# Editing a nanobody against an Alistipes PepSY-like protein

The starting design was a nanobody modelled against a putative beta-lactamase-inhibitor-like, PepSY-like domain-containing protein from Alistipes. Every structure and binding outcome here was computed rather than measured.

Target sequence: MGLVSLGVMAGCDDDSKSVKVPAAVQAAFGEMFPAASHVEWEDKGGYMVADFRSAGTVMQAWFDAAGKWYMTEEDISYAELPRAVRTAYEAGDYAAWHVDDVDKLLRNGQETVYVLEVERAEQEFDLYYSEDGVLLREVPDRDGNDDHGDMLPQELSKAISDFIARKYPGARIVDAEREKGNTEVDIIFAGKALEVCFGTGDAWLWTKTGVRLSEVPDVVRRTLQSSQYGTWGIDDVDLYESPDRVWYAIEVEDPQSEREATVRILEDGTLL

Starting nanobody: EVQLVESGGGLVQAGGSLRLSCVASGITGTLLFMAWYRQPPGNERDWVATIYGRLAAYADSVKGRFTVSRDNAKNTLYLQMNSLEPEDTATYYCWDALRDIWGQGTLVTVSS

Co-folded model of the target and the binder:
Amino acid sequence: MGLVSLGVMAGCDDDSKSVKVPAAVQAAFGEMFPAASHVEWEDKGGYMVADFRSAGTVMQAWFDAAGKWYMTEEDISYAELPRAVRTAYEAGDYAAWHVDDVDKLLRNGQETVYVLEVERAEQEFDLYYSEDGVLLREVPDRDGNDDHGDMLPQELSKAISDFIARKYPGARIVDAEREKGNTEVDIIFAGKALEVCFGTGDAWLWTKTGVRLSEVPDVVRRTLQSSQYGTWGIDDVDLYESPDRVWYAIEVEDPQSEREATVRILEDGTLL
Amino acid sequence: EVQLVESGGGLVQAGGSLRLSCVASGITGTLLFMAWYRQPPGNERDWVATIYGRLAAYADSVKGRFTVSRDNAKNTLYLQMNSLEPEDTATYYCWDALRDIWGQGTLVTVSS
Repeated sequence: MGLVSLGVMAGCDDDSKSVKVPAAVQAAFGEMFPAASHVEWEDKGGYMVADFRSAGTVMQAWFDAAGKWYMTEEDISYAELPRAVRTAYEAGDYAAWHVDDVDKLLRNGQETVYVLEVERAEQEFDLYYSEDGVLLREVPDRDGNDDHGDMLPQELSKAISDFIARKYPGARIVDAEREKGNTEVDIIFAGKALEVCFGTGDAWLWTKTGVRLSEVPDVVRRTLQSSQYGTWGIDDVDLYESPDRVWYAIEVEDPQSEREATVRILEDGTLL
Repeated sequence: EVQLVESGGGLVQAGGSLRLSCVASGITGTLLFMAWYRQPPGNERDWVATIYGRLAAYADSVKGRFTVSRDNAKNTLYLQMNSLEPEDTATYYCWDALRDIWGQGTLVTVSS
């Protein structure tokens, strides 16, 4: 008695892609989500991705072709957010924005991340929070990809893991992704989100963290004020450290023309 | 160039207290990201505490007994050590994590 169905539930799919789901993936999915309904499969960059419902929750689950589970995204309500995340959002810069969507990302071997899609006057951002309310990243949400494949668990080399453990003891590695040959790692260190970037050969390139303007040295602020950007509004301030220098990257905007610039100033006040 | 000088070490009885200081000189920036490490005799250097802005983190072995703090007006990092145990015996180092600069250390000996 064959228990394998040859009738793939490939309904009419406007994507014009026909996804063949390996038996190992179907078995793993069925074991993890026995009450799943309305299941639709996609191939996203070699991952088998199921969009489905379970117990009234809209979900997306990611597997490799061997049936290994990587991540589940759950569409949750704002009220279902951890108190720490709600508190952090409500105290932050986007508190007046409209929350369009909230996702919970459960990841294999990694801590849970929450994503708030926020909108104001046709601008959209995805805000990524740790479960304890640390804002990890703010990503413009342009038209297109609604999934969070960039949050898929990535294995880090021992060299990268060891560097982070040595330089940032007690840090939690929350996410890692490959971008243009670099590895960018999001960590939480002493309650603060840091982005650590590694290049070729896992060489440390820089670490970035957001800072308040009040934390910027007076000499740096004076350099900005005396520059051509001295009357521009300040949108964002990032502190960078690297093997040989420390600098501030200050994003500014001309209130009249709405032109944007990034001003880079060394910690001693030298304009770059 | 930034230089870090620790002080306040010495001999103390178990259960006692000490306050270590780390004075930074040559600063053109901020002491935003500073830490204390310690090296017990014959052992590797161990992390003790970190301060980053207003936030502090502690190794499990010192949590509740040690407090890190900073006085920006004096360019000084402090480590208040209470309820000291013989296992706290070590050379204590201050580290500027942004600039990767270490002090030369101050010895703490806790007698039983």

Residues are numbered sequentially along each chain, without an antibody numbering scheme.

In CDR1, Phe33 rested against target Tyr168 and Phe189, and Thr28 met Asp268. CDR2 placed Thr50 on target Phe189, Tyr52 against Lys192 and Thr209, and Leu55 and Ala57 by Ala190, while Arg54 sat near the like-charged Arg212. Framework Trp47 covered target Pro169. In CDR3, Trp95 and the Ala97 backbone engaged target Lys167, Leu98 lay against Leu239 and Glu241, and Arg99 formed a salt bridge with Glu267.

Each candidate was made from, and compared with, the best design so far, called the parent sequence.

## 1. Gly29Asn

Gly29Asn in CDR1 was predicted to weaken binding greatly and was dropped. The glycine had only grazed target Pro217 and Glu267, and the candidate could not be placed reliably. Those marginal contacts explain little, though the loop may need glycine's backbone freedom.

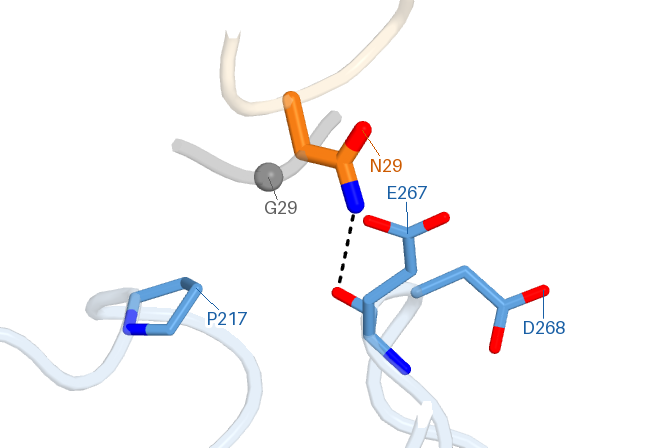
Gly29Asn near target Pro217, Glu267 and Asp268, with the old side chain gray, the new one orange and target residues blue. Each close-up shows one of several predicted models, with close polar atoms joined by dashes; some don't hold up in repeat predictions, and the text doesn't count them.

## 2. Thr50Phe and Leu98Met

Together, Thr50Phe in CDR2 and Leu98Met in CDR3 were predicted to be very damaging, so the parent sequence stayed. Thr50 had touched target Phe189, and Leu98 had touched Leu239 and Glu241. A ring at position 50 might crowd the interface, but no dependable pose emerged, and neither edit can be singled out.

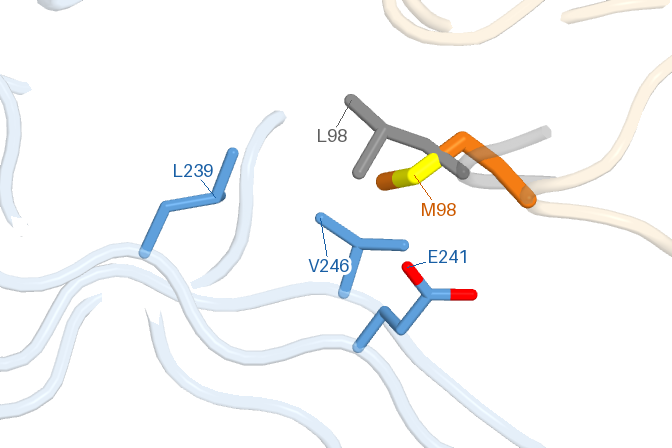
Leu98Met beside target Leu239, Glu241 and Val246.

## 3. Leu98Arg

Leu98Arg was predicted to strengthen binding and gave the new parent sequence. The arginine left target Leu239, lay against Glu241 and Val246, formed a salt bridge with Glu241 and hydrogen-bonded to the Ser242 backbone. Its long stem and polar tip seem suited to this mixed surface.

The pose also shifted. Binder Thr30 gained a hydrogen bond to target Glu267, Leu32 reached Val246, and Phe33 exchanged Phe189 for Lys167. Binder Tyr52 left Lys192, and Arg54 moved away from Arg212, so the benefit may have been spread across the interface.

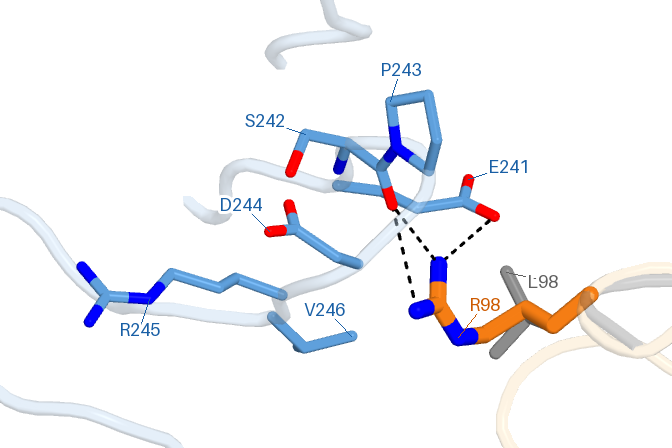
Leu98Arg near target Glu241, Ser242 and Val246, with the old binder laid onto the new pose.

## 4. Arg98Thr

With Arg98Thr, predicted binding was weaker, and arginine was retained. Threonine still touched and hydrogen-bonded to target Glu241, but lost the salt bridge and the contacts with Ser242 and Val246. It was probably too short, and new backbone hydrogen bonds from binder Thr30 and Ala97 did not compensate.

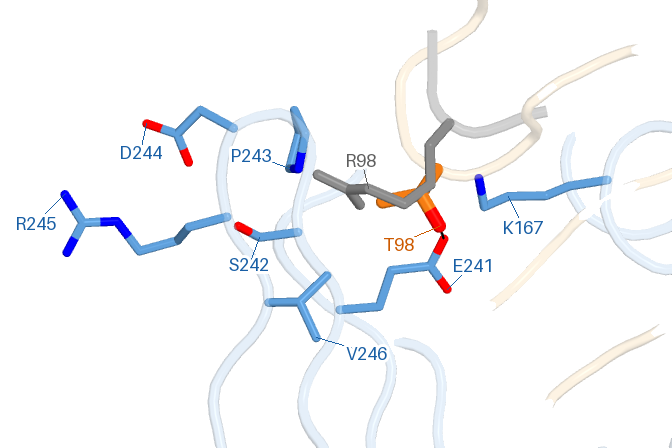
Arg98Thr beside target Glu241, Ser242 and Val246.

## 5. Thr50Ser and Leu55His

The CDR2 pair Thr50Ser and Leu55His was predicted to destabilize the complex severely and was discarded. In the parent sequence, Thr50 met target Phe189 and Leu55 leaned on Lys192. Both replacements are less hydrophobic, which may matter here, but the candidate's placement was too uncertain to tell.

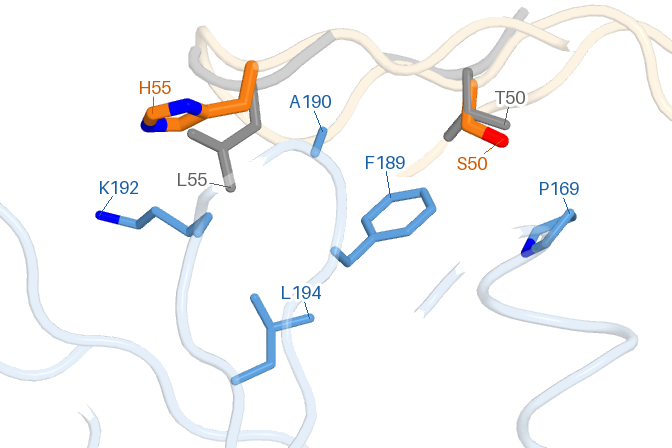
Thr50Ser and Leu55His near target Phe189, Ala190 and Lys192.

## 6. Ala57Trp

Ala57Trp in CDR2 was predicted to weaken binding sharply and went no further. Alanine's methyl group had sat against target Phe189. No trustworthy arrangement was found with tryptophan, plausibly because an indole needs much more room.

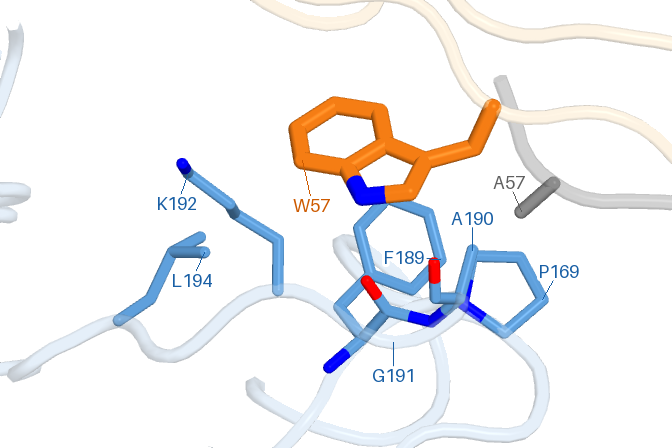
Ala57Trp near target Pro169, Phe189 and Ala190.

## 7. Leu32Asn and Arg98Leu

Combining Leu32Asn in CDR1 with the reversion Arg98Leu made predicted binding far weaker, and both were rejected. Leu32 and Arg98 had each contacted target Glu241 and Val246, and the candidate had no convincing pose. Leucine had already fared worse than arginine at position 98, so the cost of Leu32Asn itself remained unknown.

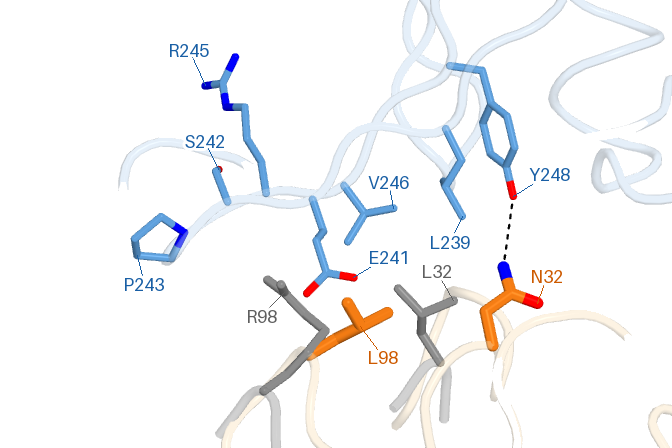
Leu32Asn and Arg98Leu near target Glu241, Ser242 and Val246.

## 8. Leu55Tyr

Leu55Tyr was predicted to be highly damaging, leaving the parent sequence unchanged. Tyrosine kept the contact with target Lys192 and added a hydrogen bond to Glu215, while binder Trp95 and Ala97 engaged Lys167. However, binder Ala57 lost target Phe189. The ring may have displaced CDR2, though the contacts hardly explain so large a penalty.

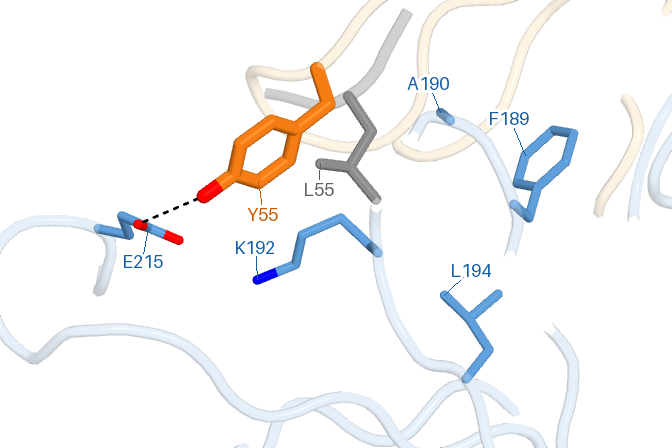
Leu55Tyr beside target Phe189, Lys192 and Glu215.

## 9. Phe33Met and Leu55Gly

Phe33Met with Leu55Gly was predicted to destabilize the complex greatly and was set aside. Methionine preserved the contacts with target Lys167 and Tyr168 and added Phe189, whereas glycine lost Lys192 and only brushed Ala190. Elsewhere, binder Leu32, Tyr52 and Ala57 lost contacts, and Arg54 again approached target Arg212, although Thr30 and Arg98 gained bonds to Glu267. Removing the leucine is a plausible cause, but it was not tested alone.

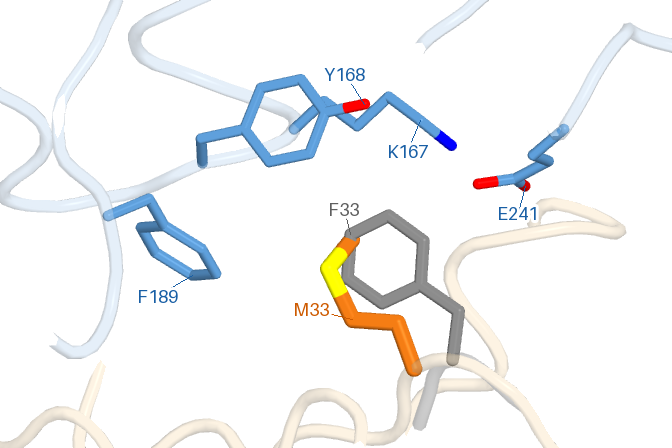
Phe33Met among target Lys167, Tyr168, Phe189 and Glu241.

## 10. Tyr52Ile

Tyr52Ile in CDR2 was predicted to be tolerated, without a clear gain, and was not kept. Tyrosine had touched target Leu194 and hydrogen-bonded to Glu241, while isoleucine settled against Tyr168 and Phe189. Binder Phe33 and Ala97 gained contacts, but Arg98 lost its salt bridge and its bond to target Ser242. These changes may have cancelled out.

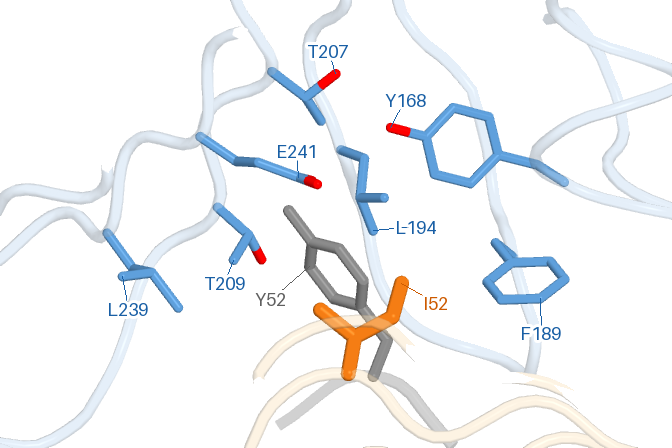
Tyr52Ile near target Tyr168, Phe189, Leu194 and Glu241.

## 11. Thr30Arg and Tyr52Leu

Thr30Arg in CDR1 together with Tyr52Leu was predicted to be advantageous, and both were carried forward. Position 30 traded its hydrogen bond to target Glu267 for contact with Pro217. Leu52 gave up Leu194 and Glu241 for Phe189, a natural partner for an aliphatic side chain. Binder Arg98 also gained a hydrogen bond to the target's Pro243 backbone. The credit cannot be divided between the edits.

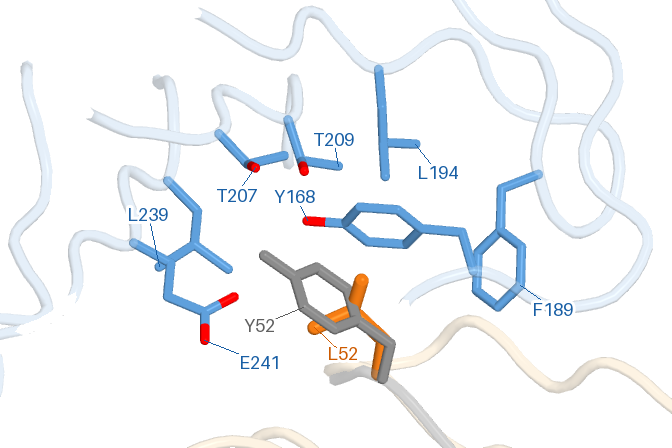
Tyr52Leu near target Tyr168, Phe189, Leu194 and Glu241.

## 12. Phe33His

Predicted binding was stronger with Phe33His, which entered the parent sequence. Histidine kept phenylalanine's contacts with target Lys167 and Tyr168, and added hydrogen bonds to the Lys167 backbone and to Glu241. Imidazole offers a flat face with polar edges, which probably suits this junction of aromatic and charged residues.

Binder Arg54 gained a salt bridge with target Glu215, and Trp95 and Ala97 engaged Lys167. Binder Arg98 let go of Glu241, so that salt bridge appeared dispensable.

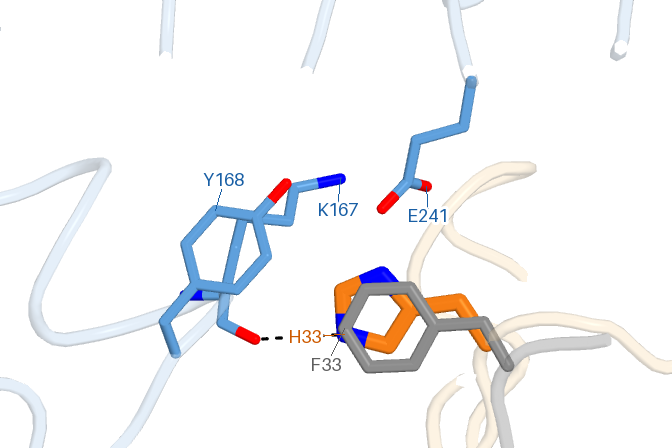
Phe33His among target Lys167, Tyr168 and Glu241.

## 13. Ala56Tyr and Arg98Trp

Ala56Tyr in CDR2 with Arg98Trp left predicted binding about the same, and neither was adopted. Position 56 only skimmed target Ala190 with either residue. Tryptophan kept arginine's Val246 contact and Ser242 backbone bond, exchanging Trp204 and Pro243 for Glu241 and Arg245. Binder Arg30 swapped target Pro217 for a salt bridge with Glu267, while Arg54 and Trp95 lost contacts. Reach and hydrogen bonding may matter more than charge at position 98.

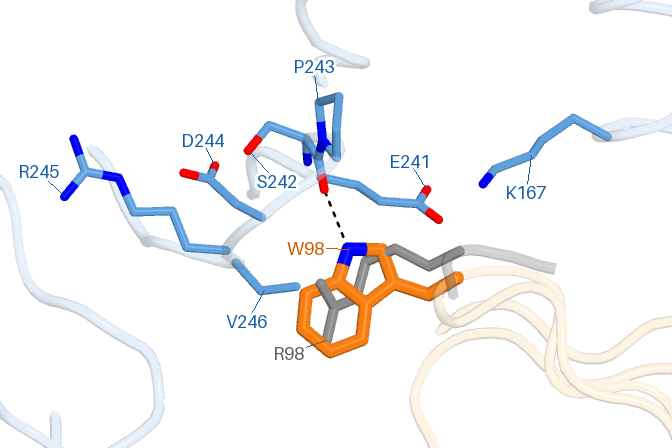
Arg98Trp beside target Glu241, Ser242, Arg245 and Val246.

## 14. Ala56Met

Ala56Met was predicted to be neutral, so alanine stayed. Like alanine, methionine had only a glancing contact with target Ala190, suggesting that this position lies largely outside the interface.

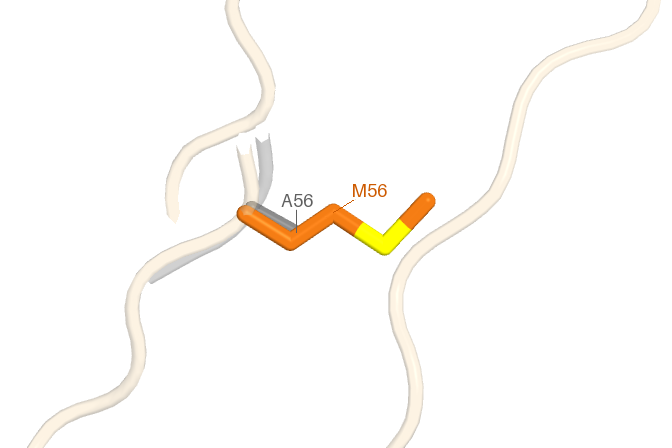
Ala56Met, with no target residue close enough to be drawn.

## 15. His33Tyr and Leu55Asn

His33Tyr with Leu55Asn was predicted to weaken binding drastically and was rejected. The candidate could not be positioned with confidence. Tyrosine may be too long to reproduce histidine's bonds to target Lys167 and Glu241, and asparagine is a polar substitute for a leucine lying against Phe189 and Lys192. Either could be responsible.

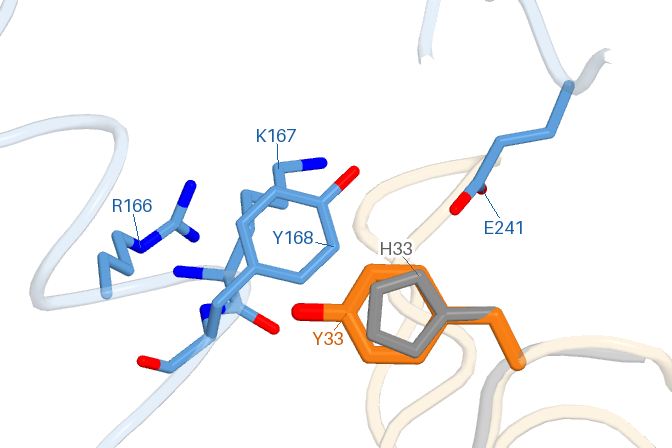
His33Tyr near target Lys167, Tyr168 and Glu241, with the variant laid onto the earlier design's pose.

## The final design

The best design was candidate 12, carrying Thr30Arg, Phe33His, Tyr52Leu and Leu98Arg. Its predicted binding was far stronger than that of the starting nanobody, and its interface was modelled with confidence.

Final nanobody: EVQLVESGGGLVQAGGSLRLSCVASGITGRLLHMAWYRQPPGNERDWVATILGRLAAYADSVKGRFTVSRDNAKNTLYLQMNSLEPEDTATYYCWDARRDIWGQGTLVTVSS

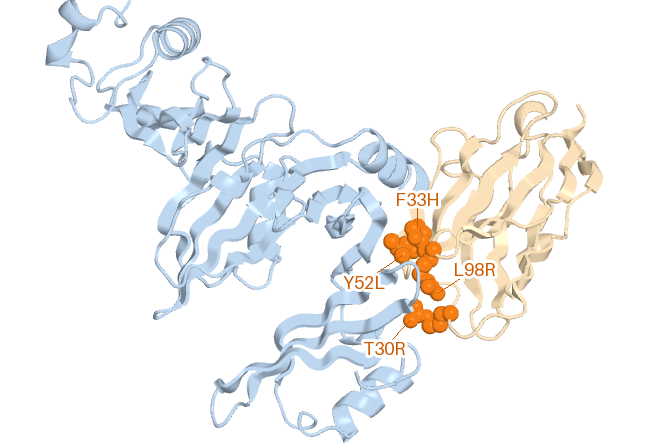
The whole final complex, with the target pale blue, the binder pale orange and side chains that differ from the start as orange spheres.

## What this target wants

The predictions favor modestly sized, largely hydrophobic side chains around target Tyr168 and Phe189, supplied by binder Thr50, Leu52, Leu55 and Ala57. They favor histidine at position 33, linking the target's Lys167 backbone to Glu241. At position 98 they favor a large hydrogen-bond donor that reaches target Val246 and the Ser242 backbone: arginine, or possibly tryptophan.

Supporting contacts in the final model came from binder Arg30 on target Pro217, Leu32 on Leu239 and Val246, Trp47 on Pro169, and Trp95 and Ala97 at Lys167. Binder Asp100 paired with target Arg166, and Arg54 with Glu215 despite nearby Arg212. Position 56 appeared permissive.

The predictions argue against asparagine at position 29, tryptophan at 57 and a short side chain at 98. Every candidate that replaced Leu55 or Thr50 also fared far worse, although only Leu55Tyr was tested alone. As that edit showed, an extra hydrogen bond need not improve predicted binding.